Side-chain replacements in a nanobody against an Agrococcus DUF2470 domain-containing protein

Target, a DUF2470 domain-containing protein from Agrococcus: MTFRYTDDVIEAVVHHMNGDHGDDQLAIVREHARPDAASATLVTLGADGLGFDVEVPEGPELVTERVTVAWPMPIAERADIRRAVVALMPRENTD

Starting nanobody: AVQLQASGGGFVQPGGSLRLSCAASGFTGNFESMGWFRQAPGKEREFVSAIVSFDGDKYYADSVKGRFTISRDNSKNTVYLQMNSLRAEDTATYYCAAMKRLRVPGVSPSSYDYWGQGTQVTVSS

This is the structural model for those sequences.
Amino acid sequence: MTFRYTDDVIEAVVHHMNGDHGDDQLAIVREHARPDAASATLVTLGADGLGFDVEVPEGPELVTERVTVAWPMPIAERADIRRAVVALMPRENTD
Amino acid sequence: AVQLQASGGGFVQPGGSLRLSCAASGFTGNFESMGWFRQAPGKEREFVSAIVSFDGDKYYADSVKGRFTISRDNSKNTVYLQMNSLRAEDTATYYCAAMKRLRVPGVSPSSYDYWGQGTQVTVSS
């Protein structure tokens, strides 16, 4: 069976990550997609991965770009989402 | 300052039940994980159970699976441990612990940043 990304799951993950882990989201986006990102807001997730709205430099201004960070592992159950997010974190948050 | 207040310990006969609670205060936001450790005299502090805020997932030491149930209230900063079918070997001081980092809960005390003072559980005839 394929894991289903229900609205309740999406809302719960988006709320949790935006509410408590905003700095972690920026670190994930900088590590895996846009090193120049100034901000990252989680807006959705699905089979493709985590969907972020990201502010990035374009000349003297910041523009918003939709960025998808792919899952680093298969997602077969609800707990895999947490495991995948943890796996996307930079290994050490030092310096 | 962050404070963890554990309560609910006491004396109980084998086969009996107790419910421990741990209330956290002084922390803005939510702990990513809260859980329980225990320490009997002359032994190392050992993992009992933890609950994760991200998805509500629950972890148990093998020695307590099927007998103990961890839960949290709606605030995510209060956790409970329902202990059923208690045995003499469950006698220990039970400590509440918490961590704020987004990671898999560890079974080692070093994985946890905050600790309560503990509550005594004594299972005796």
């Amino acid at each position: 069976m394929t894991f289903r990304y229900t609205d309740d799951v999406i809302e719960a993950v988006v709320h949790h990550m935006n509410g408590d882990h905003g700095d972690d989201q920026l670190a994930i986006v900088r590590e895996h997609a846009r090193p120049d990102a100034a901000s990252a807001t989680l807006v959705t997730l699905g089979a493709d991965g985590l969907g972020f709205d990201v502010e990035v430099p374009e000349g003297p201004e910041l523009v918003t770009e939709r960025v998808t960070v792919a899952w680093p592992m298969p997602i077969a159950e609800r707990a895999d989402i947490r495991r995948a997010v943890v796996a996307l974190m930079p290994r050490e948050n030092t310096d | 300052a962050v404070q963890l207040q554990a309560s609910g310990g006491g004396f109980v006969q084998p086969g009996g039940s107790l419910r421990l609670s741990c209330a956290a205060s002084g922390f803005t936001g939510n702990f990513e994980s809260m859980g329980w450790f225990r320490q009997a005299p002359g032994k190392e502090r050992e993992f009992v159970s933890a609950i994760v805020s991200f998805d509500g997932d629950k972890y148990y030491a093998d020695s307590v699976k099927g007998r103990f149930t961890i839960s949290r209230d709606n605030s995510k900063n209060t956790v409970y441990l329902q202990m059923n079918s208690l045995r003499a070997e469950d006698t220990a001081t039970y400590y509440c612990a918490a961590m704020k980092r987004l990671r898999v809960p560890g079974v080692s005390p070093s994985s946890y940043d905050y600790w309560g003072q503990g509550t005594q559980v004594t299972v005796s005839s």

The site was mainly helical. In the starting design, binder F54 in CDR2 lay among target V13, H16, M17, I81, R82 and V85, and binder L102 in CDR3 rested against target M17, H21 and V86. In CDR1, N30 hydrogen-bonded to target D20, and E32 to target H16 and H21. Target R82 formed salt bridges with D55 and D57 and a hydrogen bond with Y59, all in CDR2.

Residues are numbered sequentially along each chain, not by an antibody convention, and every replacement was in the binder. All structures and binding changes were computed predictions, not experimental observations.

The first design, D57F+Y59G, was predicted to impair binding relative to the start. It could not be placed reliably on the target. Removing both a salt bridge and a hydrogen bond to target R82 was a plausible cause, though the replacements were not separated.

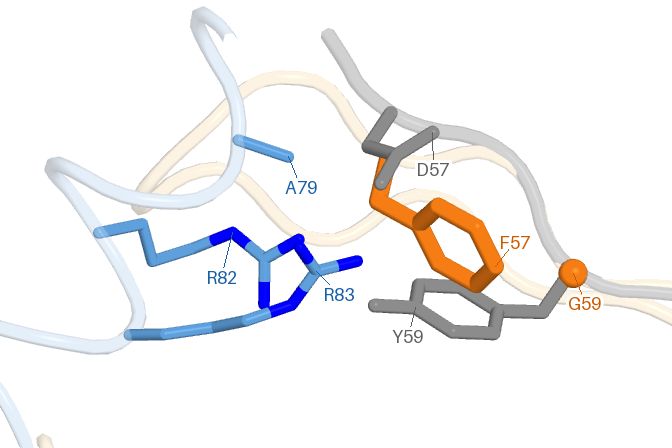
D57F+Y59G overlaid on the earlier design's pose near target A79, R82 and R83, with old side chains gray, new ones orange and target residues blue. In every panel, a dashed line is a polar contact in that particular model; the text follows the consensus of the predictions, so the two can differ.

V104E, in CDR3, was predicted to improve binding over the start and was carried forward. The valine had only grazed target V86, whereas the glutamate formed a salt bridge with target R82, a charge pairing that probably explained the gain. Binder L102 also traded contact with target V86 for D24 and M89.

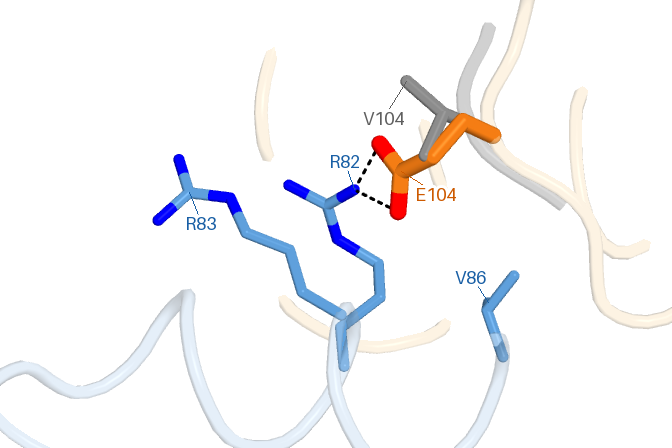
V104E beside target R82, R83 and V86.

G29Q, in CDR1, left predicted binding about level with the best design so far and was not kept. Glutamine, like glycine, made only marginal contact with target D20.

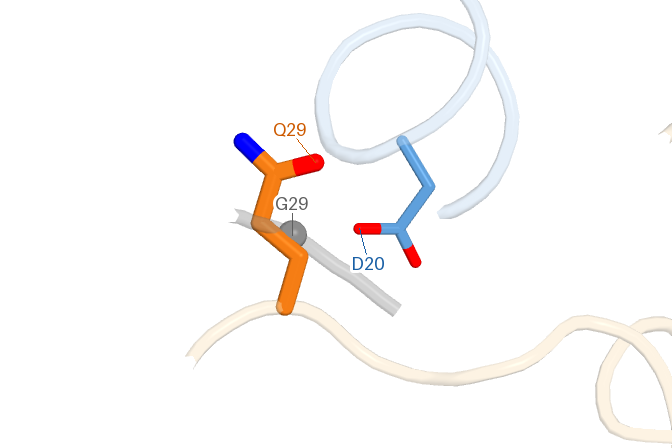
G29Q beside target D20.

D55W was predicted to impair binding greatly. The tryptophan reached target A12, V13, R78 and I81 and hydrogen-bonded to the R78 backbone. However, binder positions 55, 57 and 59 all lost their polar links to target R82, and binder F54 lost target I81. New contacts with R82 from binder E32, V52 and R103 apparently did not compensate.

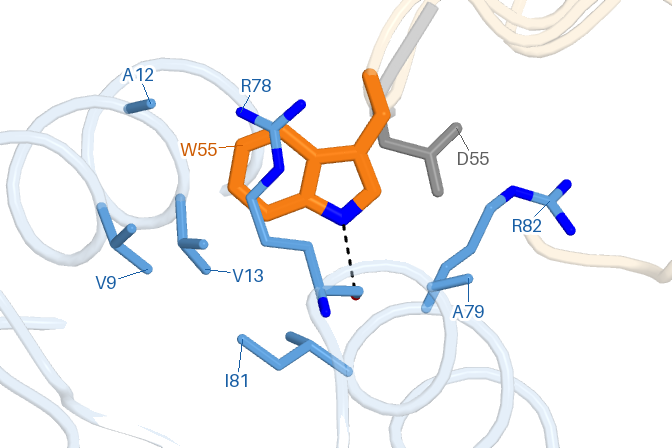
D55W among target A12, V13, R78, I81 and R82.

F54I was also predicted to impair binding severely. The phenyl ring had spanned the hydrophobic patch formed by target V13, M17, I81 and V85, whereas isoleucine met only target A12 and H16. The smaller, branched side chain seemed unable to fill that space.

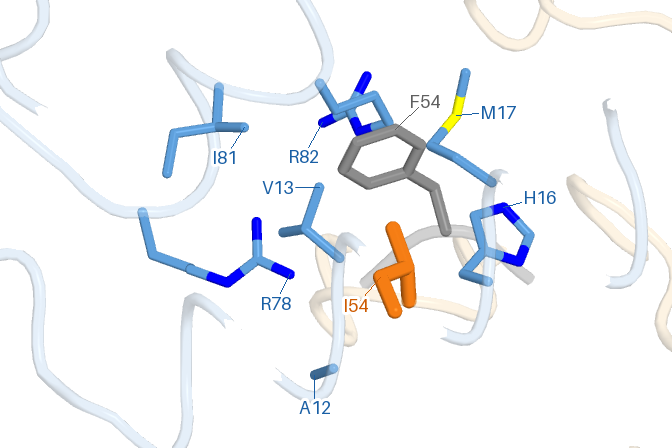
F54I among target A12, V13, H16, M17, I81 and R82.

For E32T+L102N, the prediction was a large impairment, with no dependable binding geometry. Threonine was probably too short to keep the hydrogen bonds to target H16 and H21, and polar asparagine seemed a poor substitute for leucine against target M17 and M89. Either could have been responsible.

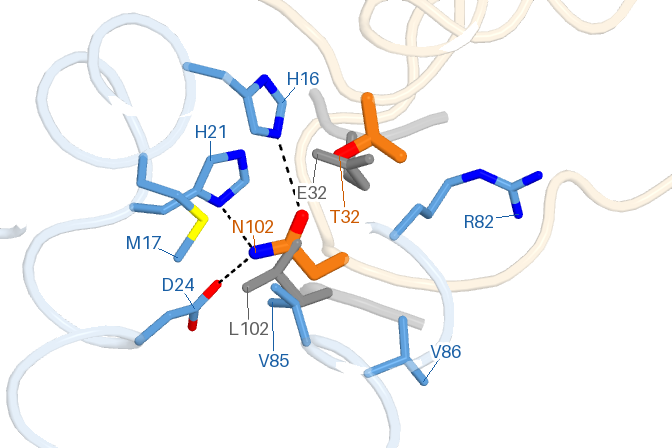
E32T+L102N near target H16, M17, H21, D24 and V86.

D57L+G106V was predicted to improve binding, and both replacements joined V104E in the best design so far. Binder position 57 exchanged its salt bridge to target R82 for nonpolar contact with target A79, while V106 in CDR3 brushed R82 where glycine had made no lasting contact. Binder D55 moved from target R82 to R78, and binder E32 and V52 engaged R82, the former through a salt bridge. Leucine plausibly suited the small nonpolar alanine, but neither replacement was tested alone.

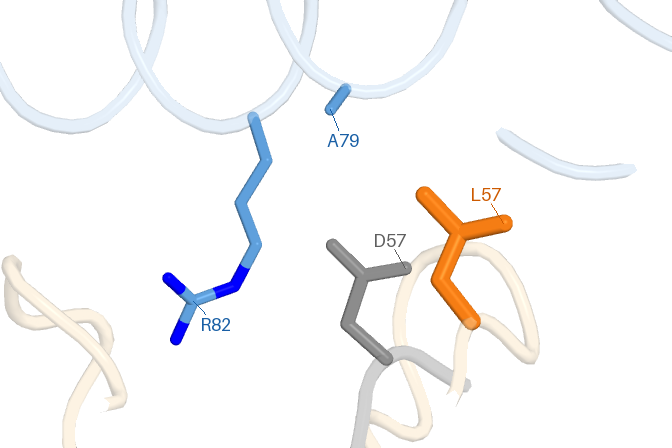
D57L beside target A79 and R82.

On this new background, F54I was again predicted to impair binding greatly. The ring had contacted target V13, H16, M17, I81 and R82, and without it the nanobody's placement became uncertain. Hydrophobicity alone appeared insufficient at this position.

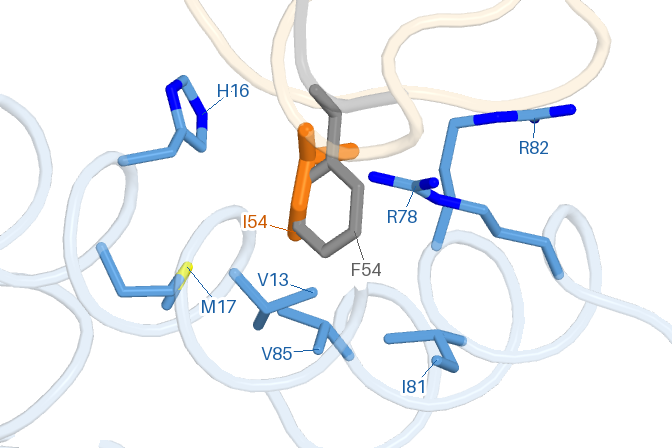
F54I among target V13, H16, M17, I81, R82 and V85.

V107L, in CDR3, made essentially no difference to predicted binding and was set aside. Neither side chain held a persistent contact with the target.

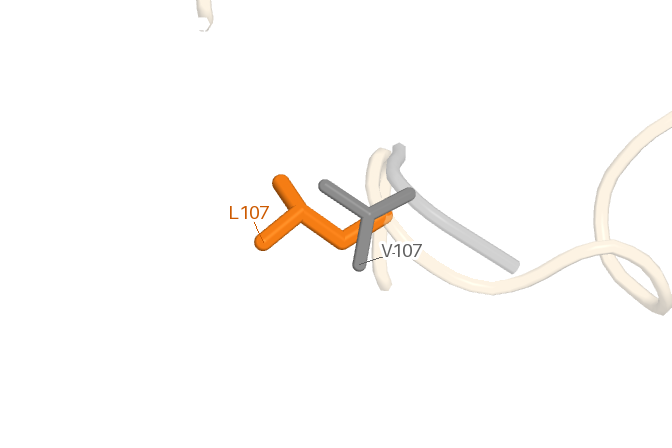
V107L, with no target residue close enough to be drawn.

Y59W+V107L was predicted to improve binding and became the best design so far. Binder Y59 had by then only skimmed target A79 and R83, whereas the larger tryptophan lay against A79. Because L107 still made no stable contact and had been neutral alone, Y59W was the likely source of the gain. It came despite the loss of salt bridges from binder R101 and R103 to target E92.

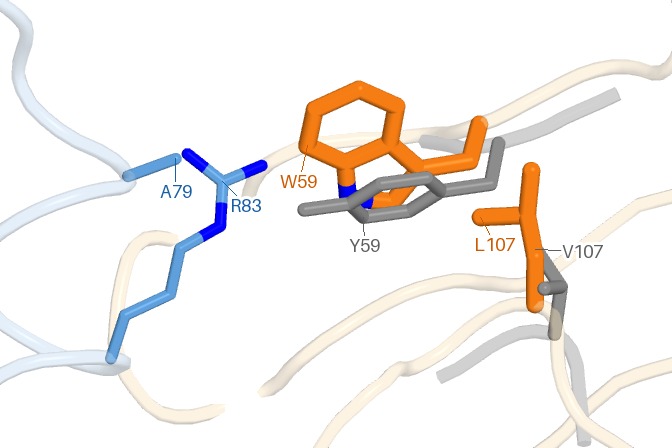
Y59W+V107L, shown with target A79 and R83.

W59Y+R103W was predicted to impair binding sharply. Restoring tyrosine loosened the contact with target A79, and binder E104 lost contact with target R83. In CDR3, W103 retained the arginine's backbone hydrogen bond to target R82. The drop exceeded the earlier gain associated with W59, suggesting that R103W contributed, although its own contacts did not show how.

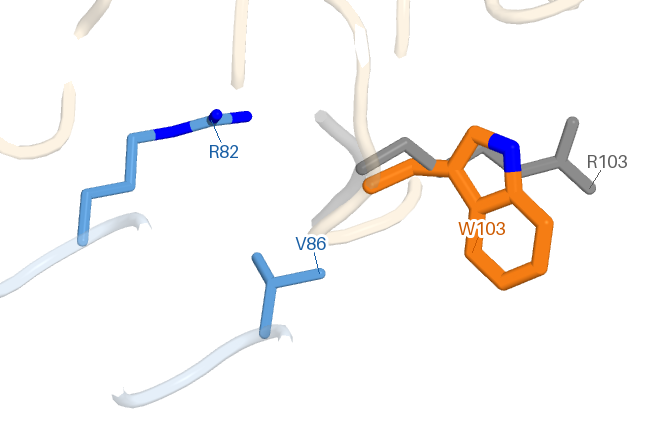
R103W beside target R82 and V86.

P105D, in CDR3, brought a large predicted impairment. Neither residue contacted the target consistently, but target R82 lost binder E32 and V52 while gaining a salt bridge to binder D55 and a hydrogen bond to the E104 backbone. The effect was presumably indirect, perhaps because proline had held the loop in a useful shape.

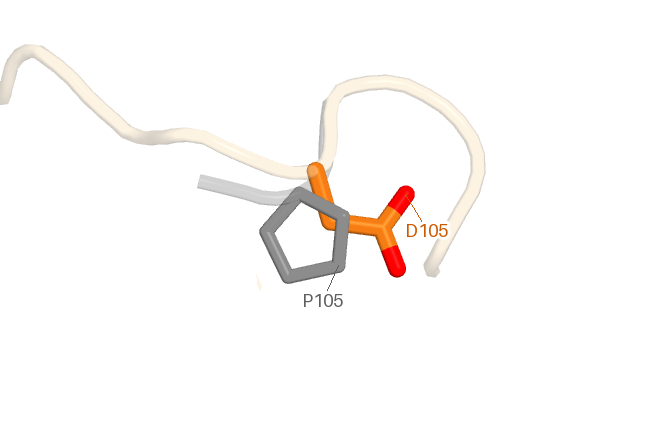
P105D, with no target residue near enough to be shown.

F54R+L57I was predicted to impair binding heavily, and no reliable complex emerged. A charged arginine in the target's hydrophobic patch was the likelier cause, given the sensitivity of binder position 54. A cost from isoleucine beside target A79 could not be excluded.

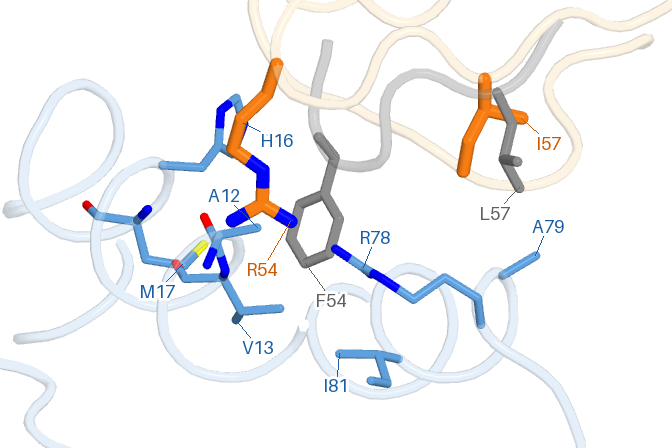
F54R+L57I overlaid on the earlier design's pose near target V13, H16, M17, A79 and I81.

With F54W+L102S, binding was predicted to be greatly impaired, and the bound arrangement was unresolved. Tryptophan may have been too bulky for the phenylalanine's space, while serine removed the nonpolar side chain that had met target M17, H21, R82, V86 and M89. Whether tryptophan alone would be tolerated remained open.

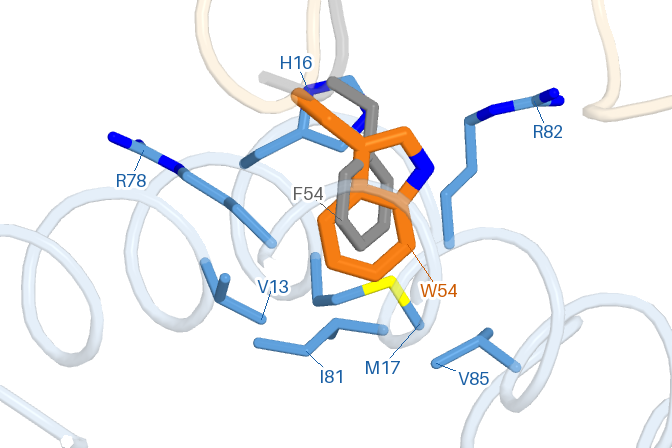
F54W among target V13, H16, M17, I81, R82 and V85.

F54G+E104D was predicted to impair binding severely and gave no trustworthy placement. Glycine removed the ring altogether. Aspartate kept the charge of binder E104 but shortened its reach toward target R82, R83 and V86, at a cost that could not be judged separately.

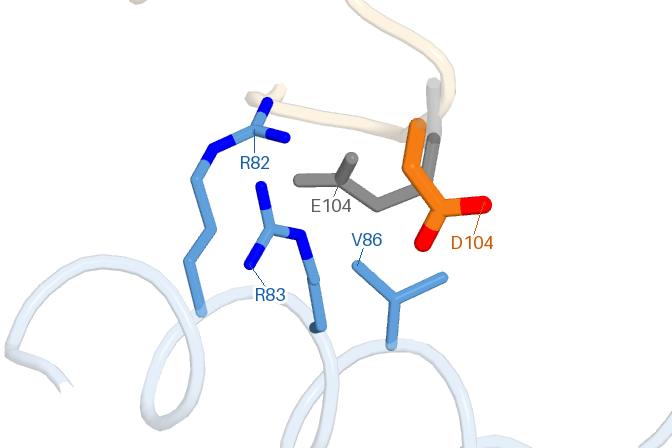
E104D overlaid on the earlier design's pose near target R82, R83 and V86.

F54I+K100T was predicted to impair binding greatly, again without a well-defined complex. K100 in CDR3 had made only slight contact with target H21. Since F54I had been very damaging alone, it was probably sufficient to explain the result.

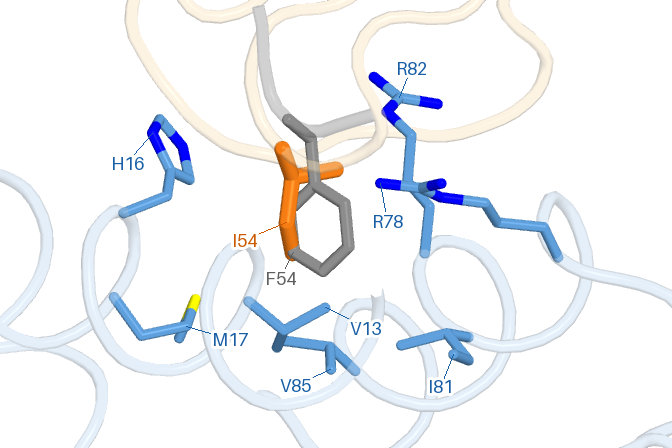
F54I with target V13, H16, M17, R78, I81, R82 and V85.

The best design overall carried D57L+Y59W+V104E+G106V+V107L. It was predicted to bind far better than the start, and its interface was modelled with confidence.

Its sequence was: AVQLQASGGGFVQPGGSLRLSCAASGFTGNFESMGWFRQAPGKEREFVSAIVSFDGLKWYADSVKGRFTISRDNSKNTVYLQMNSLRAEDTATYYCAAMKRLREPVLSPSSYDYWGQGTQVTVSS

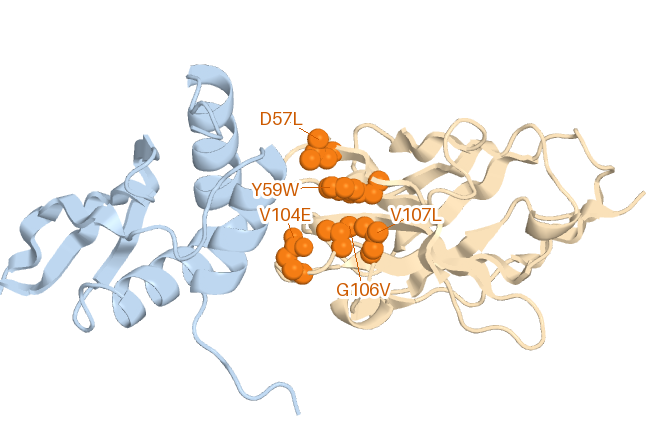
The whole final complex, with the target pale blue, the binder pale orange and side chains that differ from the start as orange spheres.

Taken together, the predictions favored a nonpolar core with phenylalanine at binder position 54, set among target V13, H16, M17, I81, R82 and V85. Binder L102 extended this core toward target V86 and M89, although it was replaced only in pairs. Beside target A79, they favored hydrophobic side chains: tryptophan at binder position 59 and leucine at 57, the latter tested only with V106. Target R82 was the polar hub, best served by glutamate at binder position 104 alongside E32, V52 and the R103 backbone. The best design also kept the hydrogen bonds from binder N30 to target D20 and from binder E32 to target H16 and H21.

The predictions argued against giving up binder F54, placing bulky tryptophan at 55, or exchanging P105 for aspartate. Paired replacements suggested, less firmly, avoiding small polar residues at binder position 102 and tryptophan at 103. Binder positions 29 and 107 tolerated the replacements tried but offered no evident predicted gain.